# Recognizing the strands and helices of GrpE with a minibinder

A surface that mixes oily side chains, bare backbone and charged groups poses several chemical problems at once. A partner has to cover the nonpolar parts, replace the hydrogen bonds that polar groups lose when water leaves, and bring suitable charges to the rim. Such a surface lies on the nucleotide exchange factor GrpE from Spirosoma, where strands bearing isoleucines run beside a helix rich in lysine.

The target sequence is: MRPLVDIANQVHALEKKAEKDKQAGSGYNRPLQRIRQALLELGVSYHSPDGERYSETRTDVEASVAGESTDNLTITQVIKPIVTINGQIVQAGIVIVESV

The starting design, a helical minibinder of 75 residues, is: QSMYERLRRKHPAISGMSEEEFLRFLARANGMKNFEKYYQAAKETGDEFFKEEFAERMGRRLLYENREEFEKYLQ

Computed backbone of the complex, before any changes:
């Protein structure tokens, strides 16, 4: 279980970097997509909840709040993705949230 | 130019900080709790991008929303 989670974390980190780099466009996206698909065949999926609303009732993430306001909290940085293996969450996402 | 480089050129107190000290300063100045837990999580992924992303967002937040508070924090 842990090695698969570690792989998912690294693939997620690489996808974040490729998104920012733009140089990694078509050259990196295909290998990363193939790795993501191989993980799915092993029953491993991950989700980066960037941009989603945060409330204390959701249990799929652990959040740190930046700033004073707690109104309308949104996930603005994803440190670790939500990792699901065979339909069960085995890693809660680790995120930073801000009022937007 | 990185947020760390930009801020340290203008503020001598920041130029004496290690990168880790700088990240902790940004977290504290933005009112974040439990930063050490989240920083440990980032280190476990080997994610150098986290450090850049965190510094950029938290630094911009201070510079554009709380500049007076930021400058008081350096004194």
């Amino acid at each position: 279980m842990r090695p698969l989670v570690d792989i998912a974390n690294q693939v997620h980190a690489l996808e974040k970097k490729a998104e920012k780099d733009k140089q990694a466009g078509s050259g990196y996206n295909r290998p990363l997509q193939r790795i993501r698909q191989a993980l799915l065949e092993l029953g491993v999926s991950y989700h980066s909840p960037d941009g989603e609303r945060y409330s204390e009732t959701r249990t799929d993430v652990e959040a740190s709040v930046a700033g004073e306001s707690t109104d309308n909290l949104t996930i603005t940085q994803v440190i670790k993705p939500i990792v699901t293996i065979n339909g069960q969450i085995v890693q809660a996402g680790i995120v930073i949230v801000e009022s937007v | 130019q990185s947020m760390y480089e930009r801020l340290r050129r203008k503020h001598p107190a920041i130029s004496g900080m290690s990168e880790e000290e700088f990240l902790r300063f940004l977290a504290r100045a933005n009112g974040m709790k439990n930063f050490e837990k989240y920083y440990q999580a980032a280190k476990e992924t080997g994610d150098e991008f986290f450090k850049e992303e965190f510094a950029e967002r938290m630094g911009r937040r201070l510079l554009y929303e709380n500049r007076e508070e930021f400058e008081k924090y350096l004194q």

Every structure and every effect on binding described here is computed, not measured. Each step makes one or two swaps in the binder, starting from the best design so far, and is judged against that design.

## Helix 4 and a loop against the target's strands

The first step, F54Q, is predicted to destabilize the complex strongly. In the starting design, F54 projects from the binder's helix 4 and rests against target I96. Glutamine replaces a flat, nonpolar ring with a flexible chain ending in an amide, probably a poor partner for isoleucine. The variant cannot be placed reliably on the target, so its new contacts are unknown and the swap is dropped.

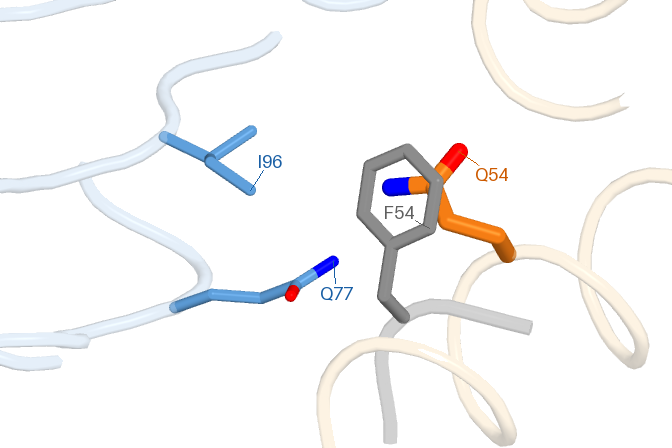
F54Q beside target Q77 and I96, with the old side chain in gray, the new one in orange and the target's residues in blue. These views use one predicted model apiece and draw its polar contacts as dashes; the text follows the consensus of the predictions, so the two can differ.

F54S and R57N come together, and the prediction is a much less stable complex. Binder R57, about a helical turn beyond F54, lies along target T76 and Q77 and forms a salt bridge with E98. Asparagine is shorter and uncharged, while serine offers little to cover target I96. No dependable binding mode emerges, and either swap or both could be responsible. Neither is kept.

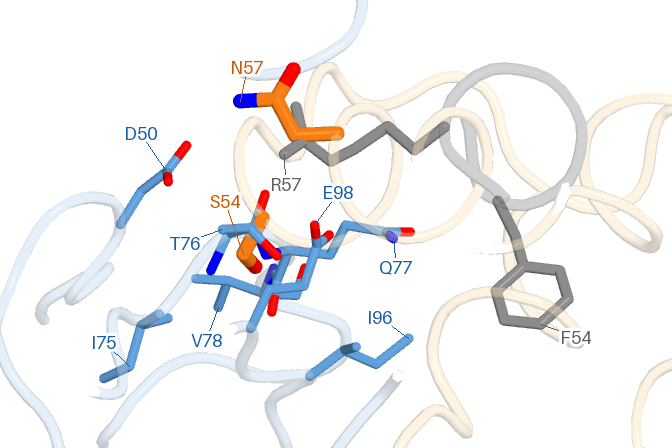
F54S and R57N, overlaid on the earlier design's pose, near target T76, Q77, I96 and E98.

With M32W, the complex is predicted to lose much of its stability. M32 sits in a binder loop and touches target A66 and I96. Methionine can bend to follow a surface, whereas tryptophan is broad and rigid, so the difficulty may be one of fit. The modelled arrangement is too uncertain to confirm this, and methionine stays.

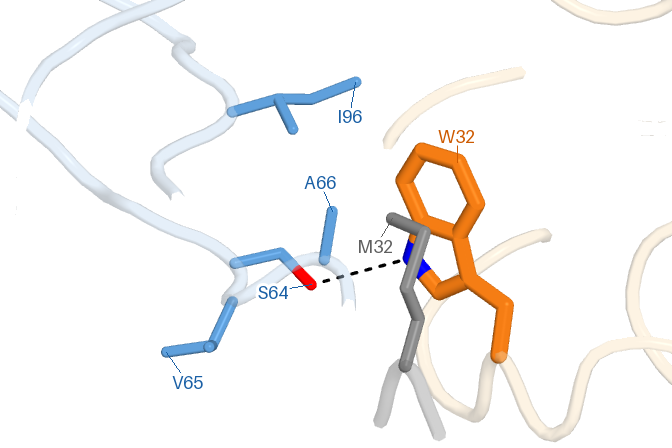
M32W with target S64, V65, A66 and I96.

The swap F54L is predicted to be strongly destabilizing. Leucine preserves the nonpolar character of the side chain facing target I96, yet the variant finds no well-defined position and is set aside. Hydrophobicity alone therefore seems insufficient here; the reach or flatness of the ring may matter too.

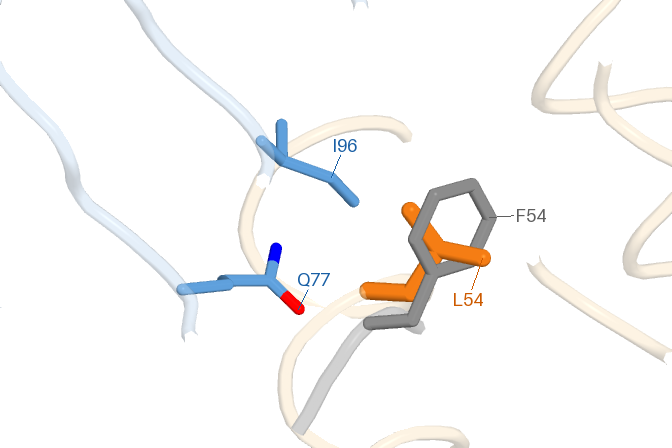
F54L next to target Q77 and I96.

For F54T, the computed result is a large destabilization. Threonine is much shorter than the ring that meets target I96, and it branches close to the backbone, which helices tend to disfavor. Both features could contribute, although there is no trustworthy structure in which to check. The starting design stands.

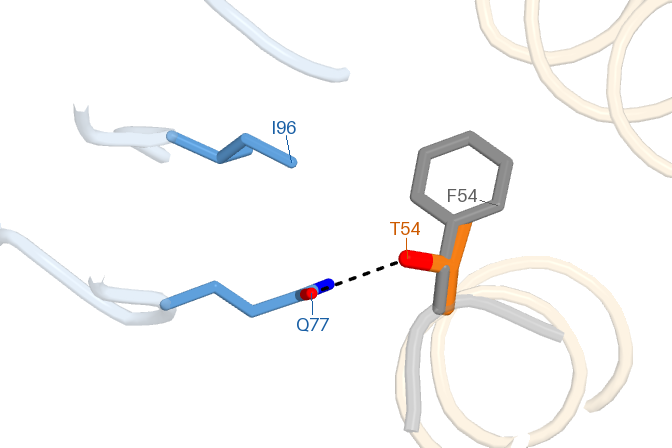
F54T shown with target Q77 and I96.

Farther along helix 4, R61W is predicted to destabilize the complex severely. The binder's arginine leans on target A66 and forms no salt bridge with the target. That modest contact does not explain so large an effect, and the tryptophan variant's placement is unresolved. Arginine is retained.

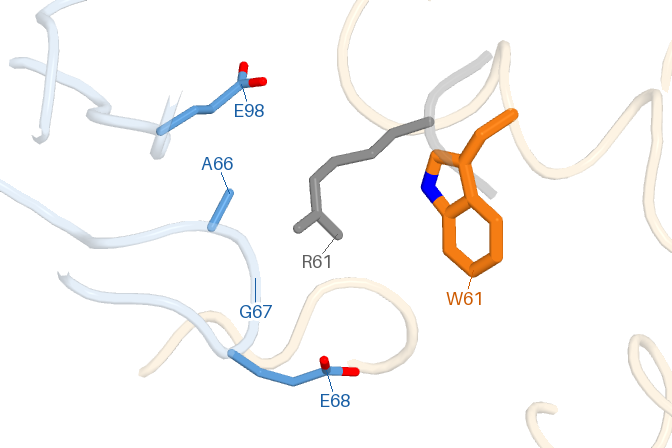
R61W, superimposed on the earlier design's pose, with target A66, G67, E68 and E98.

## Helices 3 and 4 around the isoleucine patch

Pairing K37E with F54Y gives a complex predicted to be far less stable. K37, on the binder's helix 3, forms a salt bridge with target E62, so glutamate would set like charges side by side. Tyrosine keeps the ring next to target I96 but adds a hydroxyl that needs water or another partner. With no reliable model of the variant, and neither swap tried alone, the two effects cannot be separated. Both swaps are discarded.

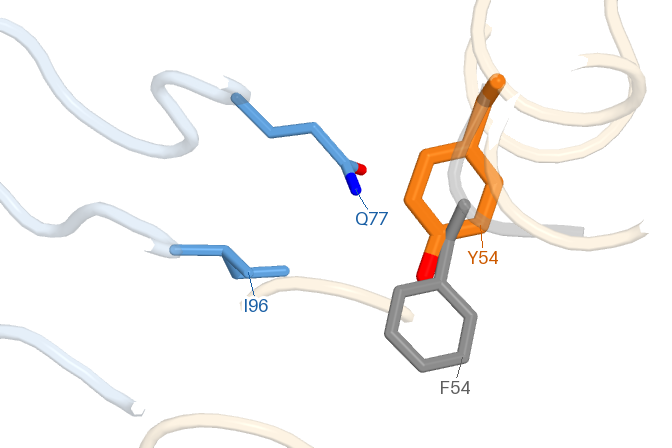
F54Y, laid over the earlier design's pose, beside target Q77 and I96.

K37Y and T45D together are predicted to destabilize the complex greatly. Tyrosine cannot supply the positive charge that pairs with target E62. Binder T45, also on helix 3, touches target N9 and K80 and hydrogen-bonds through its backbone to Q10; aspartate there may be costly to strip of water, despite the nearby lysine. The variant has no clear docking position, the cause remains open, and the pair is not carried forward.

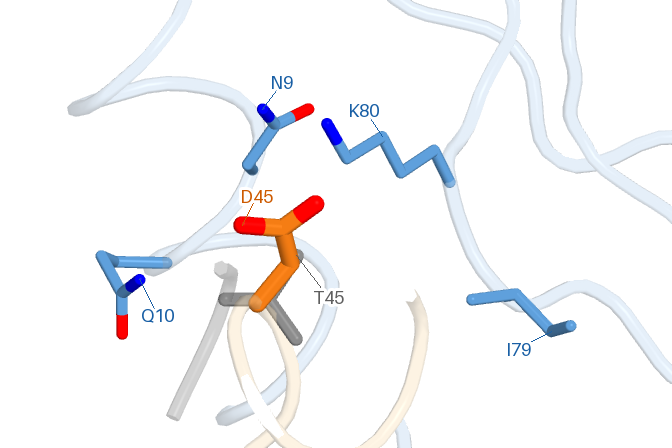
T45D, placed on the earlier design's pose, among target N9, Q10, I79 and K80.

F54G brings a steep drop in predicted stability. Glycine removes the whole side chain that meets target I96 and may also loosen the binder's helix 4. As with glutamine, leucine and threonine, no convincing bound arrangement appears, and phenylalanine remains.

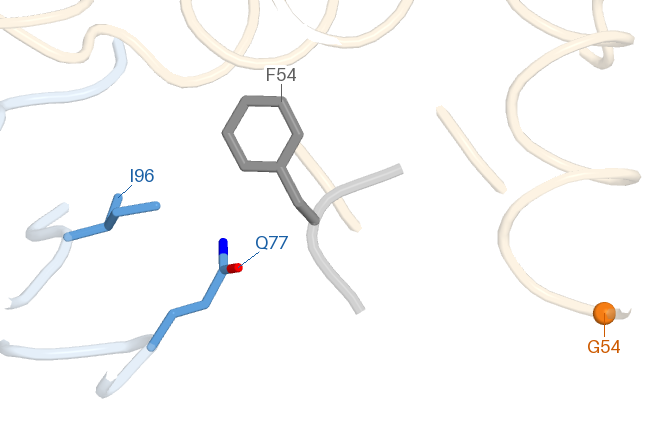
F54G, overlaid on the earlier design's pose, with target Q77 and I96.

Y38R, in helix 3, is predicted to destabilize the complex sharply. Binder Y38 lies against target A63, S64, I79 and I94 and forms a hydrogen bond with the backbone of A63. Arginine can donate hydrogen bonds too, but it would bring a charge among the isoleucines, a plausible reason that the variant has no settled position. The starting design is still the best design so far.

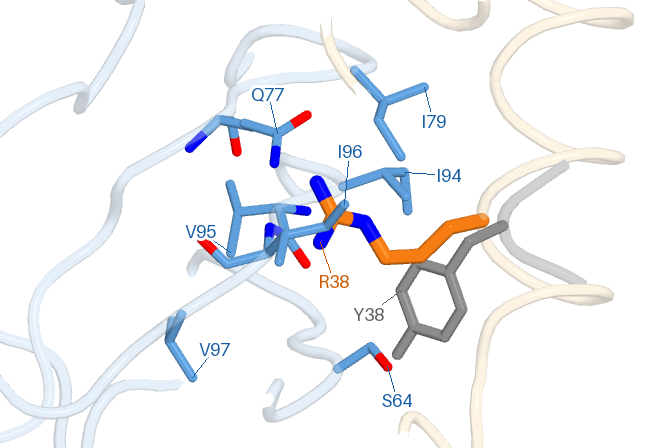
Y38R, superimposed on the earlier design's pose, near target S64, I79, I94, V95 and I96.

## The rim along the target's helix

F49D is predicted to stabilize the complex. F49, near the beginning of the binder's helix 4, rests on target K20. Aspartate keeps that contact and adds a salt bridge with target K17, while binder E53 loses its salt bridge with target K16. A carboxylate appears to suit this cluster of lysines better than a nonpolar ring does, even with that loss. The variant becomes the best design so far.

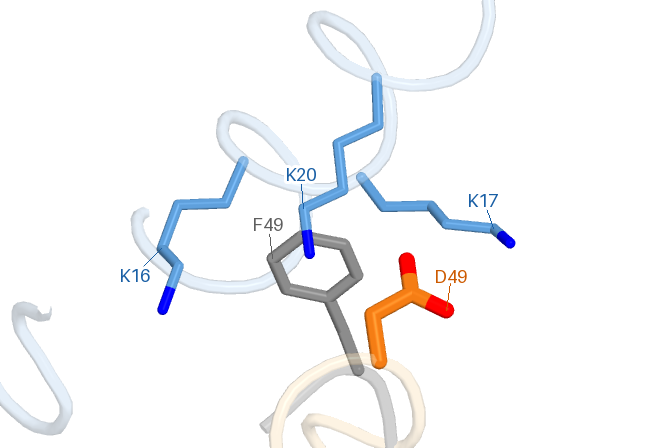
F49D facing target K16, K17 and K20.

Added to that design, T45I raises the predicted stability of the complex. The threonine at this stage touches target K80 and makes a backbone hydrogen bond to Q10. Isoleucine preserves both and also reaches target N9. Elsewhere, binder M32 gains contact with target S64, and binder R61 with target A66. Isoleucine is branched like threonine but larger and nonpolar, so it probably covers the hydrocarbon portions of its polar neighbors more fully. I45 is carried forward with D49.

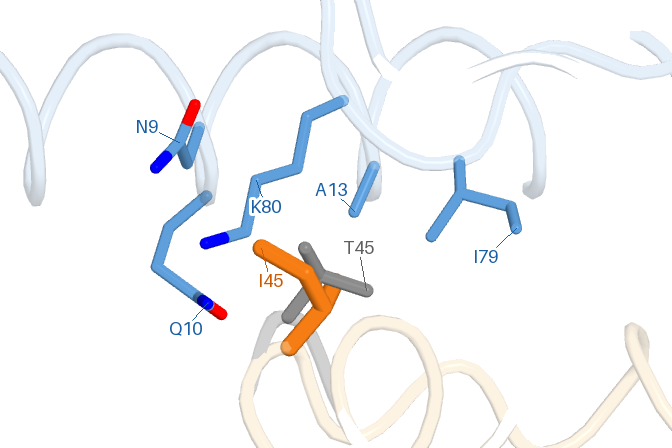
T45I with target N9, Q10, A13, I79 and K80.

## The strand backbone and the center of the interface

Combining N30K and Y38L is predicted to destabilize the complex heavily. N30, on the binder's helix 2, shares a backbone-to-backbone hydrogen bond with target G67, whereas lysine makes no lasting contact. Binder Y38 by now touches target E62, A63, S64, I79, I94 and I96. Leucine holds on to the isoleucines but gives up the rest, including the hydrogen bond to the A63 backbone.

The neighboring binder loop suffers as well: M32 leaves target S64 and A66, and K33 loses its backbone hydrogen bond to S64. A new hydrogen bond from binder R57 to target Q77 and a contact from binder M58 to target I96 apparently do not compensate. The pattern suggests a lost hold on the strand carrying target S64, though it cannot be assigned to either swap alone. Both are dropped.

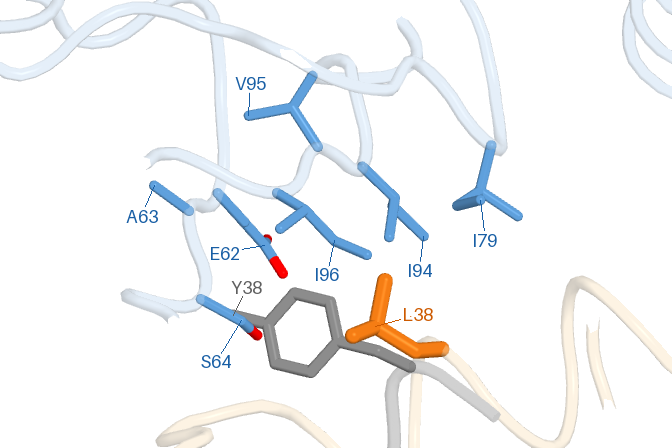
Y38L amid target E62, A63, S64, I79, I94, V95 and I96.

Combining K33M and Y38H is predicted to stabilize the complex. Histidine gives up tyrosine's hydrogen bond to target A63 and instead bonds to the backbone of target E62, S64 and V95, while nestling against S64, I79, I94, V95 and I96. In the loop, binder M33 has no persistent target contact, so the backbone bond from K33 to target S64 is gone. Binder E52 gains a salt bridge with target K20, and binder R61 parts from target A66.

A compact ring with polar nitrogens may be well suited to meeting backbone and isoleucines at once. The contacts point toward H38, but no variant separates its effect from that of M33. Both swaps enter the best design so far.

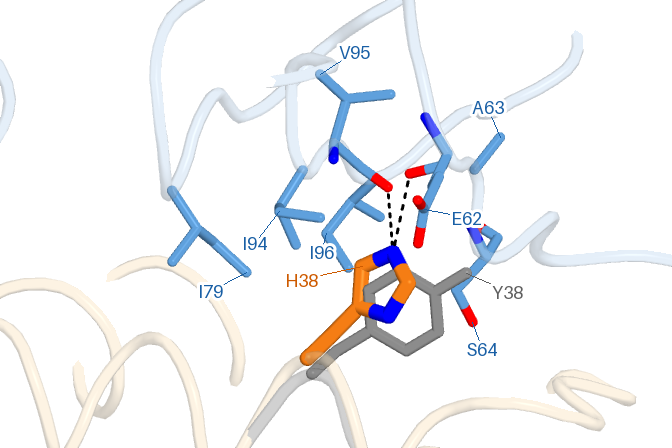
Y38H surrounded by target E62, A63, S64, I79, I94, V95 and I96.

For A41W, the prediction is a far less stable complex. A41, on the binder's helix 3, only grazes target I79, K80 and I94. Light contact need not mean spare room: a small residue may be what allows the helix to approach so closely. The tryptophan variant cannot be positioned with any certainty, and alanine is kept.

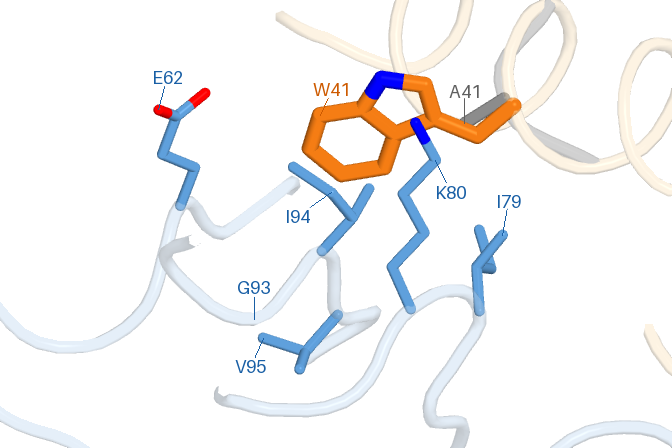
A41W, laid over the earlier design's pose, near target E62, I79, K80 and I94.

F54H and R57K, made together, are predicted to destabilize the complex strongly. In the best design so far, F54 just brushes target Q77 and I96, while R57 lies along target T76 and Q77 and pairs with E98. Histidine keeps a ring but is smaller and more polar; lysine keeps the charge but lacks arginine's flat, forked tip. Neither resemblance secures a defined binding mode, and the share of each swap is unknown. The pair is rejected.

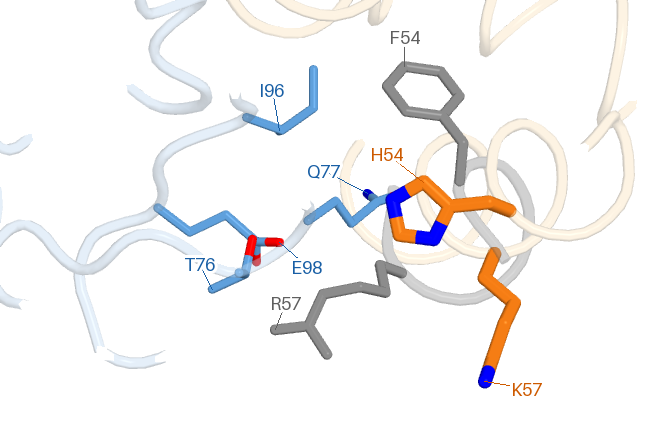
F54H and R57K, placed on the earlier design's pose, with target T76, Q77, I96 and E98.

H38D leads to a large predicted loss of stability. The binder's histidine both covers target I79, I94 and I96 and hydrogen-bonds to the nearby backbone. Charged aspartate has no ring and cannot donate to backbone carbonyls, and the variant yields no credible bound structure. Taken with Y38R, this suggests that the site resists a charge of either sign. Histidine stays.

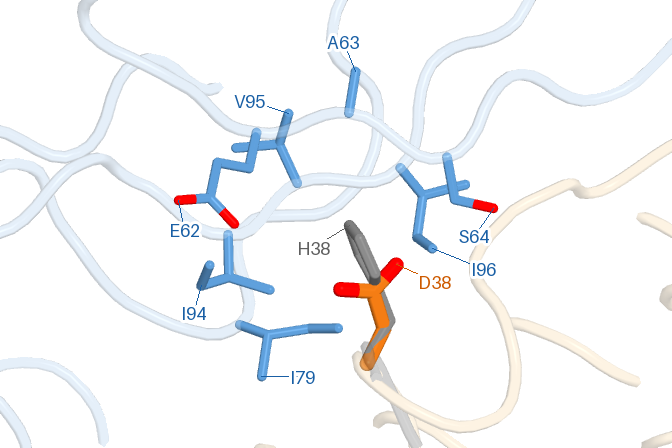
H38D, overlaid on the earlier design's pose, among target E62, S64, I79, I94, V95 and I96.

## The interface as a whole

The best design overall carries K33M, Y38H, T45I and F49D, and its complex is predicted to be far more stable than the starting one, with a confidently modelled interface.

Its sequence is: QSMYERLRRKHPAISGMSEEEFLRFLARANGMMNFEKHYQAAKEIGDEDFKEEFAERMGRRLLYENREEFEKYLQ

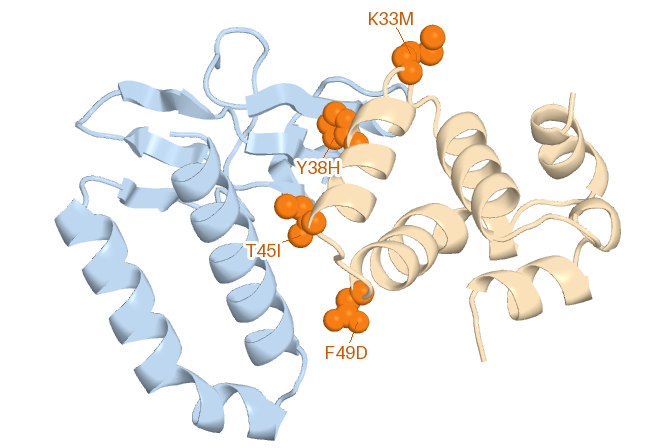
The whole final complex, with the target in pale blue, the binder in pale orange and the side chains that differ from the start as orange spheres.

At the center, the predictions favor a neutral, hydrogen-bonding ring at binder position 38, able to cover target I79, I94 and I96 while reaching the strand backbone. Histidine, tested alongside M33, fares best. Around it they favor a flexible methionine at binder position 32, a small alanine at 41, a branched nonpolar isoleucine at 45 and phenylalanine at 54. The slight target contact of F54 does not explain its sensitivity, so it may also support the binder's own fold.

At the rim, the predictions favor complementary charge, most directly aspartate at binder position 49, which in the final model pairs with target K17 and K20. That model also matches binder E44, D47 and E52 with target K80, K16 and K20, and binder K37 and R57 with target E62 and E98, while binder N30 holds the backbone of target G67. None of these supporting residues is tested alone. The changes to avoid, by these predictions, are a charged side chain at binder position 38, tryptophan at 32, 41 or 61, and a smaller, nonaromatic residue at 54.